# Self-Study: Designing a Nanobody Against an AcrR Family Regulator

The target is an AcrR family transcriptional regulator from Actinomycetes; the sequence may be one domain of it. Proteins of this family typically bind DNA and control gene expression.

The chosen site poses a mixed chemical problem. Its helices carry many acidic side chains, which invite basic partners, but arginines lie among them and can repel those same partners. Between the charges are greasy and aromatic patches, including an exposed tryptophan on a loop. A binder must match charge without crowding like against like, and must also fill the nonpolar surface.

The binder is a nanobody, whose three CDR loops (CDR1, CDR2 and CDR3) supply most of the contacts. Each variant is compared with the parent sequence, meaning the best design so far. All structures and outcomes here are computed, not measured, so real binding remains unknown. Residues are numbered sequentially along each chain, not by an antibody scheme.

Target sequence: MNATKERVAEAARAILVGEGADAVTMRRVAEMVGVTAMAIYKHYPGREALLAAVADRTFDELGEDWGTKVPDGDWETRLMCLLDDFLDFALGRPHLYTFLMTDRRDRARRFPDDFRRNGSPAFTRVVELTEEGMRLGLLHPDDPLETALALTSPVQGLVQLYLGGRVGLEEDDFRALCARTVRRNLRGLRA

Starting nanobody, the first parent sequence: QVQLVESGGGLVQPGGSLRLSCAASGFTVDLAVMAWFRQAPGKEREGVSWLRRFGDRTTYVDSVKDRFTISRHNANNTVYLQMNMLKPEDTAIYYCAAGRGSSDYTKEPRYYYWGQGTQVTVSS

Backbone model:
């Protein structure tokens, strides 16, 4: 990978993480890296292309499996670990979460076709766990993609309410609410 | 391949300071729960400081609170432990550790990758 291309993407991500997607401009990124705007254009033909690359890189990193030793648990315990990972991301990097999950973007993934073939790594893990739950007889047989969406969407809604200041809970209590919400949802999906 | 390499240990007088470094490769430290553990002679290894995935969320064992500071520097993929006002009871081998996920992050079984350790000795 070209070192300048990587430094530009890293600078854009830093601005996005700290200040939000609207704060990312080609001028600011060029200043931060110490190159001209023309040098950036050689790699990214516009702001939207640069932000798309940041999104792609972030999804890849979130999906990277590098040897976690979560205590081996039953199916539900593994689902709750995925919830915890998602909440760490959404609450720890709220500007990045908002950009990836809620902002309108030309290259945003669209249900169902993009999710079937090339869904986010995190969502793919939920789909795989859902398929396993059906094979094990823990979940009612159904479309695994739609079932994964049903499991994840209420938590997405709760996170958006929380980041918007609509939920007056401390973070630990909010995380507990999210876990209870998933468990409530599971009661409707169990075999 | 995941690797953690500690440095910065040494001999220091009581009241002194040291800064430990943990250089990580094979993963991004922002994506991990990072921790420092220590083992004093004849004692079990204990957690010292923890850094949650993303953000600035830190936790410390009471005996080091307000004296030690854990931090992450994403640009060089390194975690630090700034140790101030060192006491003889801080003498130990200090280990950097990395885990993934959030449940029970203060517990040793959550940590899958460990450095070799760096000796810190506090004596007059």
């Amino acid at each position: 990978m070209n070192a300048t291309k990587e430094r530009v993407a890293e600078a854009a991500r830093a601005i996005l993480v700290g200040e939000g997607a609207d704060a990312v401009t080609m001028r600011r990124v060029a200043e931060m890296v110490g190159v001209t705007a023309m040098a950036i254009y050689k790699h990214y033909p516009g702001r939207e292309a640069l932000l798309a690359a940041v999104a792609d890189r972030t999804f890849d990193e979130l999906g990277e499996d590098w040897g976690t030793k979560v205590p081996d648990g039953d199916w539900e315990t593994r689902l709750m670990c995925l919830l915890d990972d998602f909440l760490d991301f959404a609450l720890g990097r709220p500007h990045l979460y908002t950009f990836l999950m809620t902002d309108r973007r030309d290259r945003a993934r669209r249900f169902p076709d993009d999710f079937r073939r090339n869904g986010s790594p995190a969502f793919t893990r939920v789909v795989e766990l859902t398929e396993e739950g059906m094979r094990l007889g823990l979940l009612h047989p159904d479309d695994p993609l739609e079932t994964a969406l049903a499991l994840t969407s209420p938590v997405q809604g709760l996170v958006q309410l929380y980041l918007g200041g609509r939920v007056g809970l401390e973070e630990d209590d909010f995380r507990a609410l999210c876990a209870r919400t998933v468990r409530r949802n599971l009661r409707g999906l169990r075999a | 391949q995941v690797q953690l390499v500690e440095s910065g240990g040494g001999l220091v007088q009581p009241g002194g300071s040291l800064r430990l470094s943990c250089a990580a490769s094979g993963f991004t430290v922002d994506l991990a729960v990072m921790a420092w553990f220590r083992q004093a002679p004849g004692k079990e290894r204990e957690g010292v400081s923890w850094l949650r995935r993303f953000g600035d969320r830190t936790t410390y064992v009471d005996s080091v609170k307000d004296r030690f500071t854990i931090s992450r520097h994403n640009a060089n993929n390194t975690v630090y432990l700034q140790m101030n006002m060192l006491k003889p009871e801080d003498t130990a081998i200090y280990y950097c550790a990395a885990g993934r996920g959030s449940s029970d992050y203060t517990k040793e079984p959550r940590y899958y990758y460990w450095g070799q350790g760096t000796q810190v000795t506090v004596s007059s």

## 1. R100T

Q: Arg100 of the binder sits in CDR3. What happens when this long, charged side chain becomes a short, neutral threonine?

A: Predicted binding is reduced, and the parent sequence stays. In the parent, the Arg100 side chain hydrogen-bonds to the target's backbone at Leu62 and Glu64 and lies against Trp66. Thr100 is not placed reliably, so its own contacts cannot be read. A likely reason is that threonine is too short to replace arginine's reach.

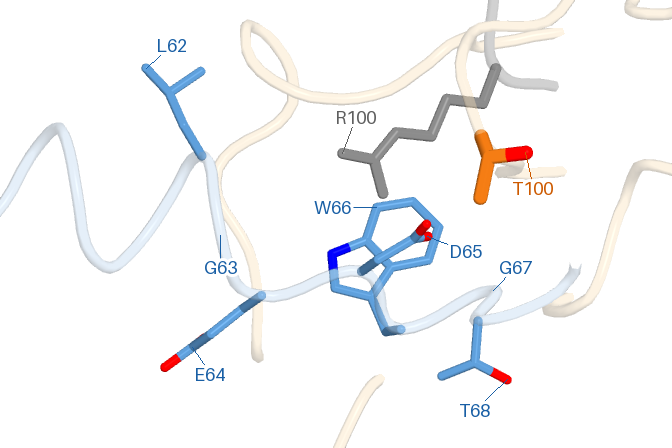
Close-up of R100T, old side chain gray and new one orange, with target residues Leu62, Gly63, Glu64, Asp65, Trp66, Gly67 and Thr68 in blue. The close-ups each come from a single predicted structure, whose polar contacts are dashed; the text follows the consensus of the predictions, so the two can differ.

## 2. R110Y

Q: Further along CDR3, Arg110 is replaced by tyrosine, trading charge for an aromatic ring. How does the variant compare?

A: Predicted binding is essentially unchanged, so the substitution is not carried forward. Arg110 only grazes the target's Val70 and Pro71, whereas Tyr110 settles against Pro71. The binder also shifts: Arg53 gains a salt bridge with Asp88, while Phe27 and Ala32 lose their packing on Trp66. These gains and losses may offset each other.

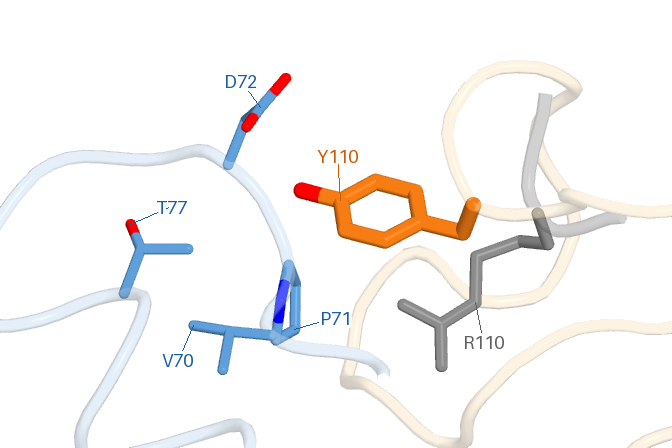
Close-up of R110Y, with target residues Val70, Pro71, Asp72 and Thr77.

## 3. P109R

Q: Pro109, also in CDR3, gives way to arginine, so a rigid residue becomes a flexible, charged one. What is the effect?

A: A predicted gain in binding makes this variant the new parent sequence. Yet Arg109 itself makes no lasting contact, and Pro109 made only a slight one with the target's Lys69. The changes lie elsewhere: Arg52 exchanges its salt bridge with Asp88 for ones with Glu171 and Asp172, and Arg53 adds one with Asp88. The benefit may come through this shift, but the contacts do not prove it.

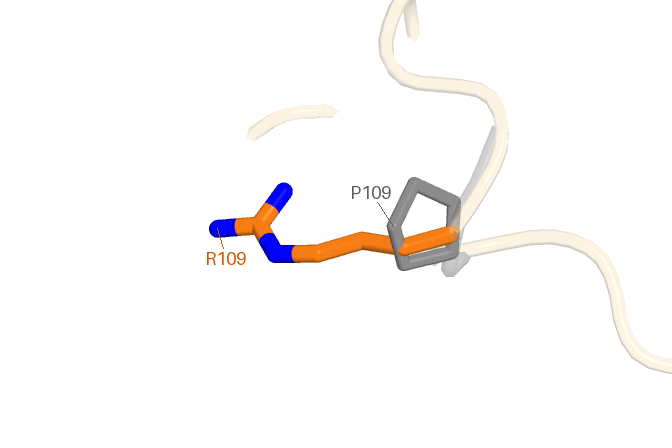
Close-up of P109R, the old binder laid onto the new pose; no target residue is close enough to be drawn.

## 4. R57Y

Q: In CDR2, Arg57 becomes tyrosine, which is still large but no longer charged. Can size stand in for charge here?

A: Not according to the model: predicted binding is reduced, and the parent sequence is kept. Arg57 forms a salt bridge with the target's Glu171, despite lying near the like-charged Arg175. Tyr57 makes only slight contact with Glu171. The loss of the ionic pair probably outweighs any relief from repulsion.

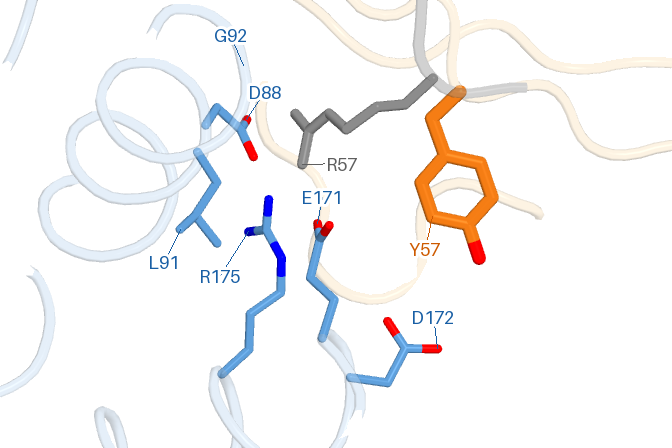
Close-up of R57Y, with target residues Asp88, Leu91, Gly92, Glu171, Asp172 and Arg175.

## 5. G55Y/R100E/Y112L

Q: Three substitutions arrive together: a bulky tyrosine for Gly55 in CDR2, a reversal of charge at Arg100 in CDR3, and a leucine for Tyr112 in CDR3. What is their joint effect?

A: There is a large predicted loss of binding, and none of the three is kept. In the parent, Arg100 pairs with the target's Asp85 and packs on Trp66 and Val70, Tyr112 lies on Lys69 and Pro71, and Gly55 makes slight contact with Arg93. None of the new side chains is positioned dependably. Glutamate facing an aspartate would be expected to repel it, but the blame cannot be divided among the three.

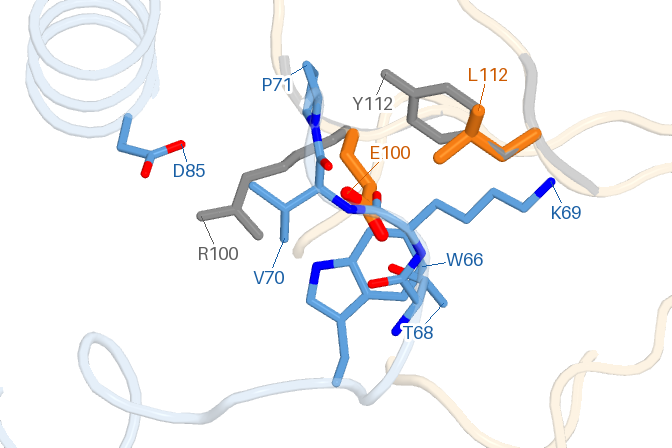
Close-up of R100E and Y112L, the variant laid onto the earlier design's pose, with target residues Trp66, Thr68, Lys69, Val70, Pro71 and Asp85.

## 6. R53Y

Q: Arg53 in CDR2 is exchanged for tyrosine. Does an aromatic, uncharged side chain serve at this position?

A: Predicted binding is greatly reduced, so Arg53 remains. It forms salt bridges with the target's Asp85 and Asp88 and also packs on Asp88. The model gives no dependable placement for Tyr53. Tyrosine has no positive charge to offer two aspartates, which is probably the main cost.

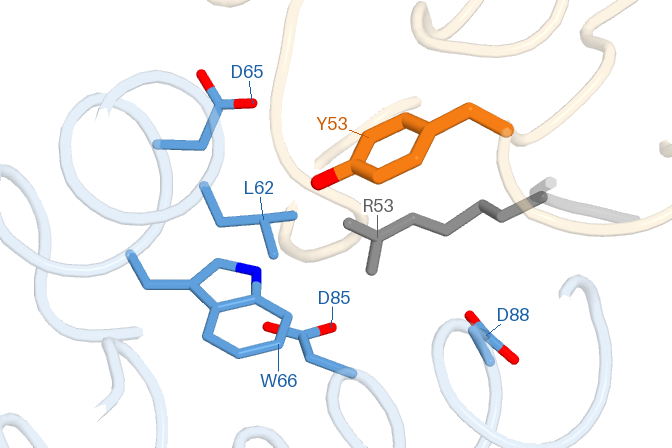
Close-up of R53Y, with target residues Leu62, Asp65, Trp66, Asp85 and Asp88.

## 7. Y112S

Q: Tyr112 in CDR3 shrinks to serine, losing its ring but keeping a hydroxyl. How much does that matter?

A: Hardly at all: predicted binding is about the same, and the parent sequence stands. Tyr112 packs on the target's Lys69 and Pro71. Ser112 instead packs on Trp66 and its side chain hydrogen-bonds to that residue's backbone. As the binder shifts, Ala32 regains Trp66, while Arg52 leaves Glu171 and Asp172 for Asp88. The new contacts may make up for the lost ring.

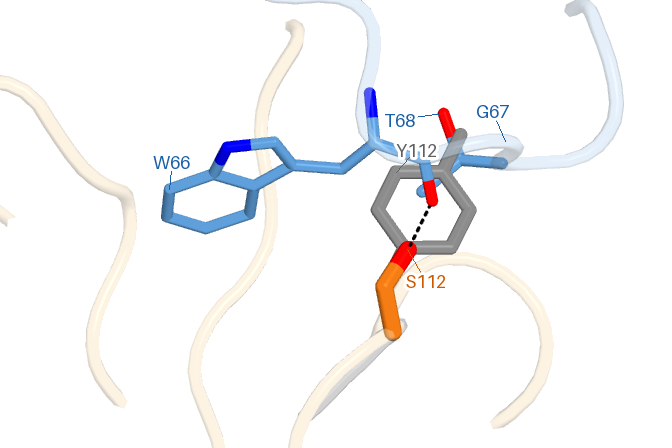
Close-up of Y112S, the old binder laid onto the new pose, with target residues Trp66, Gly67 and Thr68.

## 8. R100V

Q: Arg100 in CDR3 is tested again, this time as valine, which is small and nonpolar. What does the model report?

A: A large predicted loss of binding, so arginine is retained. In this parent, Arg100 pairs with the target's Asp85 and packs on Trp66 and Val70. Val100 has no reliable placement. Valine might suit the nonpolar neighbors, but it cannot answer the aspartate's charge, a plausible reason for the loss.

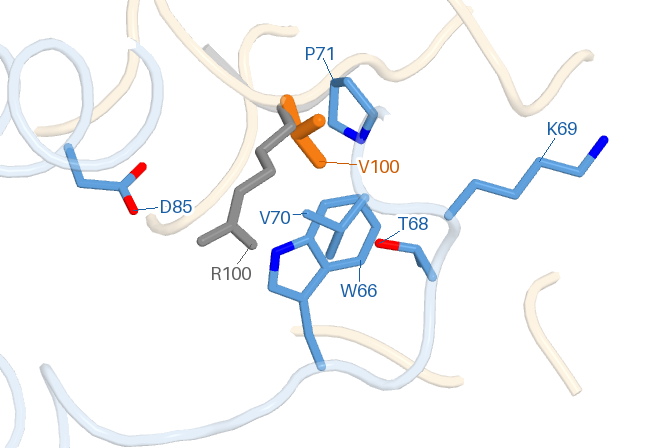
Close-up of R100V, the variant laid onto the earlier design's pose, with target residues Trp66, Thr68, Lys69, Val70, Pro71 and Asp85.

## 9. L31F/R109S/Y112R

Q: Leu31 in CDR1 becomes phenylalanine, while in CDR3 Arg109 becomes serine and Tyr112 becomes arginine. Where does this combination lead?

A: Predicted binding is greatly improved, and all three substitutions enter the new parent sequence. Leu31 had only a slight contact with Trp66; Phe31 packs on the target's Arg13, Thr58, Glu61 and Leu62. Arg112 packs on Trp66, and Ser109 makes just a slight contact with Val70. Thr28 also gains a hydrogen bond to Glu61. The larger ring at position 31 makes the most new contacts, but this variant does not isolate its share.

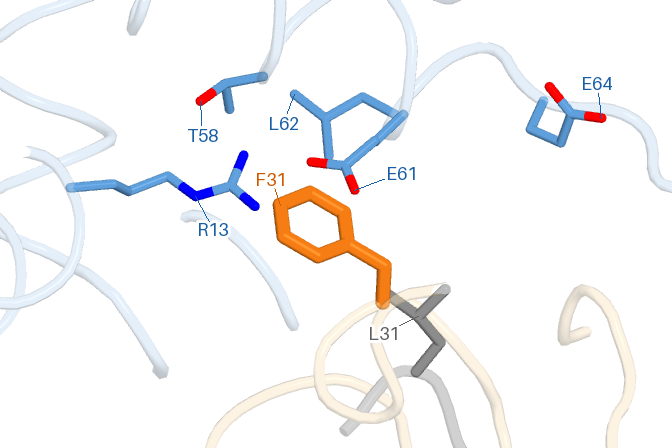
Close-up of L31F, with target residues Arg13, Thr58, Glu61, Leu62 and Glu64.

## 10. G99S/G101R/R112Y

Q: Three CDR3 positions change at once: Gly99 to serine, Gly101 to arginine, and Arg112 back to tyrosine. Is the combination tolerated?

A: Predicted binding is reduced, and the parent sequence is unchanged. Arg112 had packed on the target's Trp66, but Tyr112 finds no lasting contact, nor does Ser99. Arg101 only skims Pro71 and Cys81. Although Arg52 gains salt bridges with Glu171 and Asp172, Phe31 loses its packing on Arg13 and Thr58. That weakened packing may contribute, but no single substitution can be held responsible.

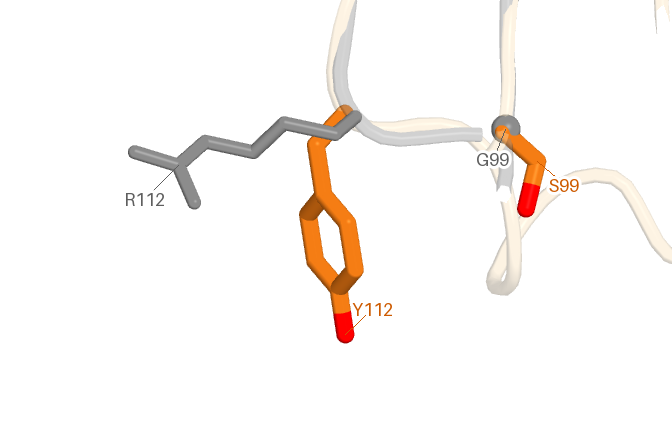
Close-up of R112Y and G99S, the old binder laid onto the new pose; no target residue is close enough to be drawn.

## 11. F27H/F31L/G99A

Q: In CDR1, Phe27 becomes histidine and Phe31 returns to leucine, while Gly99 in CDR3 becomes alanine. What follows?

A: A large predicted loss follows, and none of these substitutions is carried forward. Phe27 packs on the target's Trp66, Phe31 covers Arg13, Thr58, Glu61 and Leu62, and Gly99 touches Trp66 lightly. The replacements cannot be placed with assurance. Losing two phenylalanine rings plausibly costs nonpolar contact, though the individual effects remain tangled.

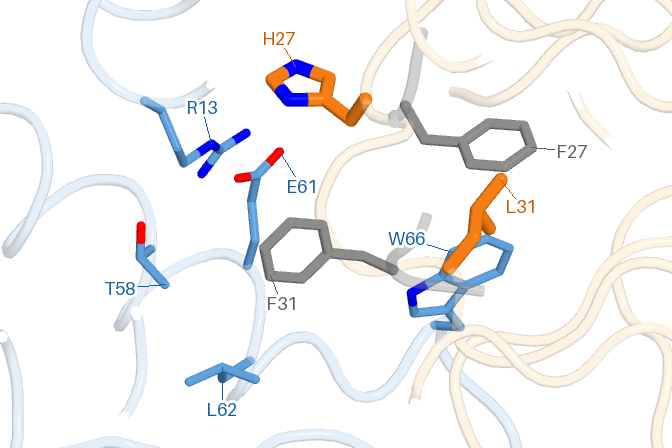
Close-up of F31L and F27H, the variant laid onto the earlier design's pose, with target residues Arg13, Thr58, Glu61, Leu62 and Trp66.

## 12. S109D

Q: Ser109 in CDR3 becomes aspartate, which adds a negative charge. Does the model respond?

A: Predicted binding stays about level, so serine is kept. Ser109 makes slight contact with the target's Val70; Asp109 makes equally slight contact with Thr68 and Lys69. No salt bridge with the lysine appears, which fits the lack of a clear effect.

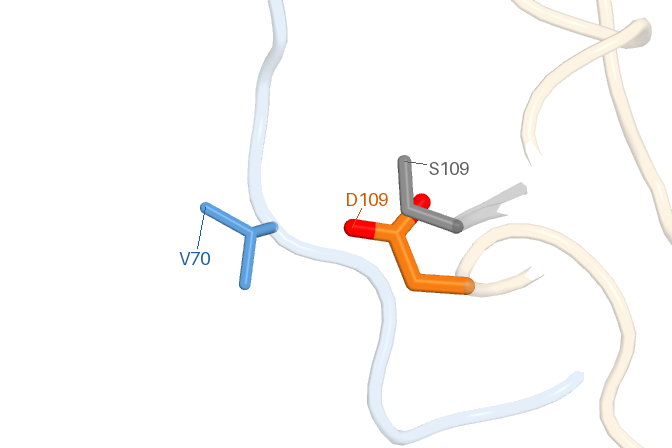
Close-up of S109D, with target residue Val70.

## 13. R57S/D104L/S109T

Q: Arg57 in CDR2 becomes serine, and in CDR3 Asp104 becomes leucine and Ser109 becomes threonine. How does the trio fare?

A: Predicted binding falls by a large margin, and the parent sequence remains. Arg57 has a salt bridge with the target's Asp88 and packs on Arg175; Ser57 has no lasting contact. Position 104 touches nothing steadily before or after, and Thr109 loses Ser109's slight contact. Ala98 also leaves Trp66, and Ser103 leaves Cys81. Removing the charge at position 57 is a likely contributor, but its share is not isolated.

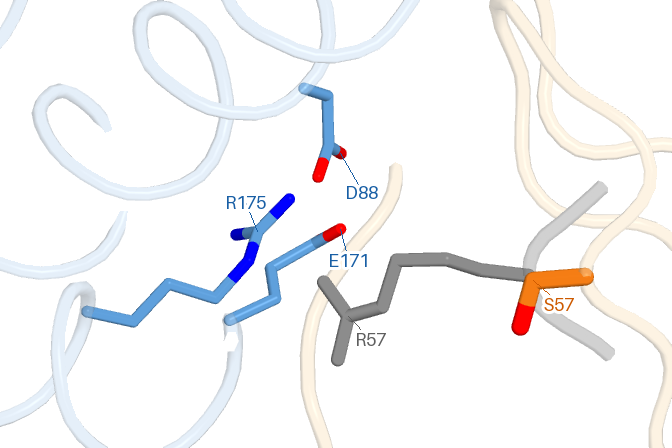
Close-up of R57S, with target residues Asp88, Glu171 and Arg175.

## 14. G99N/R110E/R112Y

Q: Another CDR3 trio changes Gly99 to asparagine, Arg110 to glutamate and Arg112 to tyrosine. What is the result?

A: Predicted binding is reduced, so the trio is set aside. Some new contacts look favorable: Glu110 forms a salt bridge with the target's Lys69, Tyr112 packs on the same lysine, and Arg100 pairs with Asp65. However, Arg112, Phe27, Ala32 and Ala98 all lose their packing on Trp66. The new charge pairs may not repay that loss, and the separate effects stay unknown.

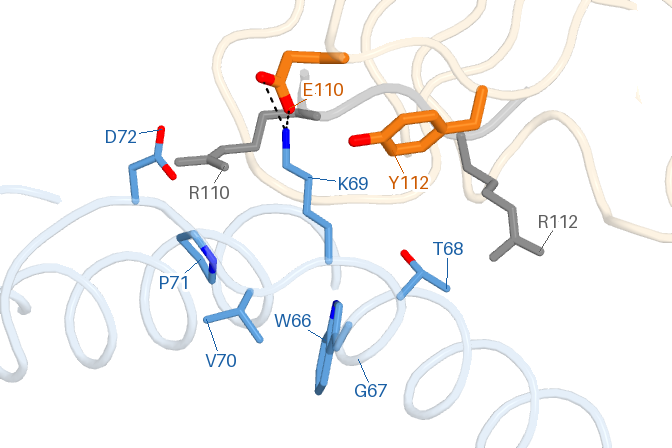
Close-up of R110E and R112Y, with target residues Trp66, Gly67, Thr68, Lys69, Val70, Pro71 and Asp72.

## 15. F31S

Q: Phe31 in CDR1 alone becomes serine, small and polar. What does this single substitution show?

A: It brings a large predicted loss, and phenylalanine stays. Phe31 packs on the target's Arg13, Thr58, Glu61 and Leu62; Ser31 keeps only Glu61. Asp30 gains a salt bridge with Arg13, but this does not rescue the variant. Serine is probably too small to cover the patch that the ring fills.

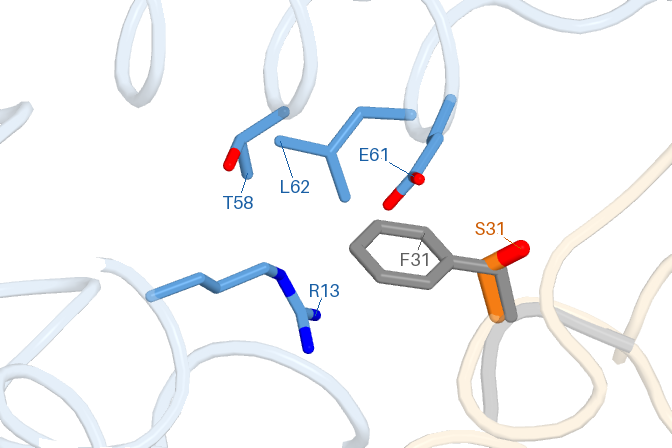
Close-up of F31S, with target residues Arg13, Thr58, Glu61 and Leu62.

## 16. R53K

Q: Arg53 in CDR2 becomes lysine, so the positive charge stays but the side chain changes shape. Is the exchange neutral?

A: No, predicted binding is improved, and the variant becomes the parent sequence. Here Arg53 makes only slight contacts with the target's Glu61, Leu62, Asp85 and Asp88. Lys53 forms a salt bridge with Asp85, and Thr28 gains a hydrogen bond to Arg13. A more definite charge pair may explain the gain.

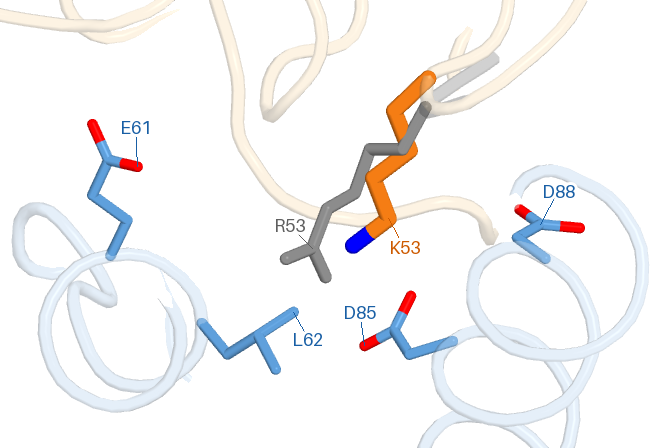
Close-up of R53K, with target residues Glu61, Leu62, Asp85 and Asp88.

## 17. A32G

Q: Ala32 in CDR1 becomes glycine, a loss of one methyl group. Can so small a change register?

A: It does: predicted binding is reduced, and alanine is retained. Ala32 packs on the target's Trp66, while Gly32 has no lasting contact. Phe27 and Ala98 also come away from Trp66, and Thr28 loses its hydrogen bond to Arg13. The missing methyl may loosen the packing around the tryptophan.

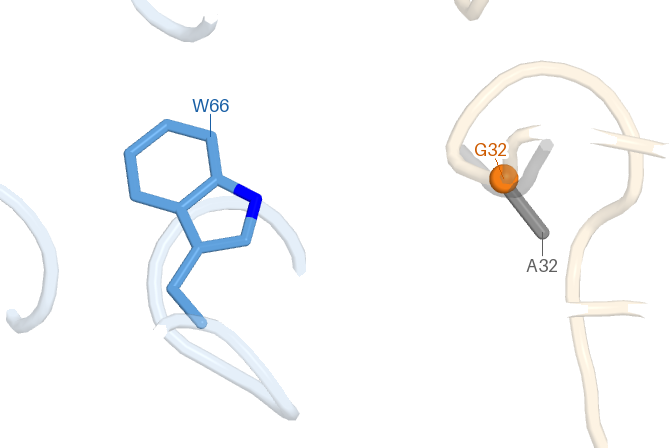
Close-up of A32G, with target residue Trp66.

## 18. F54L

Q: Phe54 in CDR2 becomes leucine, still nonpolar but without a ring. Is greasiness enough?

A: Apparently not, since predicted binding is greatly reduced and Phe54 stays. It packs on the target's Leu62, Asp88, Phe89, Gly92 and Arg93. Leu54 is not placed reliably. The smaller, nonaromatic side chain probably cannot cover the same surface.

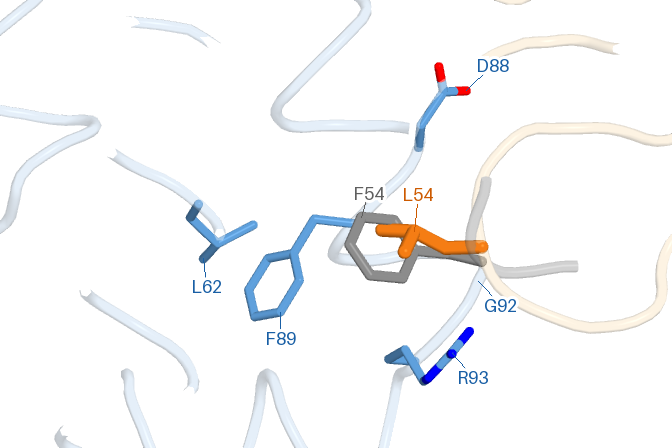
Close-up of F54L, with target residues Leu62, Asp88, Phe89, Gly92 and Arg93.

## The final design

The best design overall is the parent sequence that gained R53K. It differs from the starting nanobody by L31F, R53K, P109S and Y112R, and its predicted binding is far better than the start's.

Final nanobody: QVQLVESGGGLVQPGGSLRLSCAASGFTVDFAVMAWFRQAPGKEREGVSWLRKFGDRTTYVDSVKDRFTISRHNANNTVYLQMNMLKPEDTAIYYCAAGRGSSDYTKESRYRYWGQGTQVTVSS

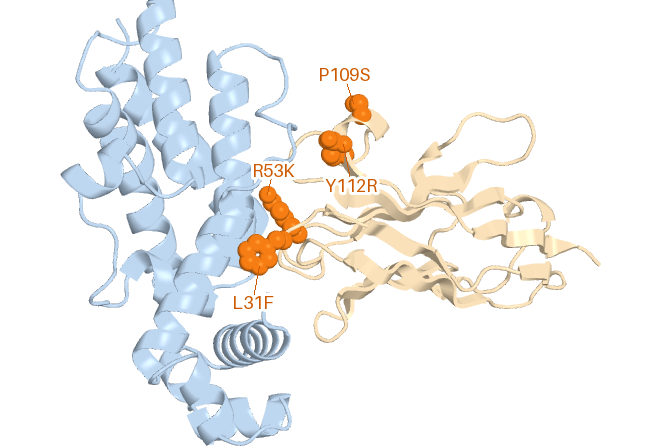
The whole final complex, target pale blue and binder pale orange, with the side chains that differ from the start as orange spheres.

## What this target wants from a binder

The predictions favor phenylalanine at binder positions 31 and 54. Phe31 covers Arg13, Thr58, Glu61 and Leu62, and Phe54 fills the patch around Leu62, Phe89 and Gly92. Serine at 31 and leucine at 54 each cost a great deal on their own. Around Trp66, the small methyl of Ala32 is favored over glycine, and Phe27 packs there too, although its replacement was tested only in company.

Facing the acidic residues, the predictions favor basic side chains. Position 53 does best with lysine, which pairs with Asp85, and poorly with tyrosine. Position 57 favors arginine over tyrosine; serine appeared only in a losing group. Position 100 favors arginine over threonine or valine, and glutamate there was also part of a losing group.

Positions 109 and 110 look more forgiving, as some single substitutions there changed little. Position 112 is unsettled: serine matched tyrosine in an earlier parent, and arginine arrived within a successful group.

The predictions advise against giving up charge opposite the aspartates and Glu171, trimming the rings at 31 and 54, or disturbing the packing on Trp66 for the sake of a new salt bridge elsewhere.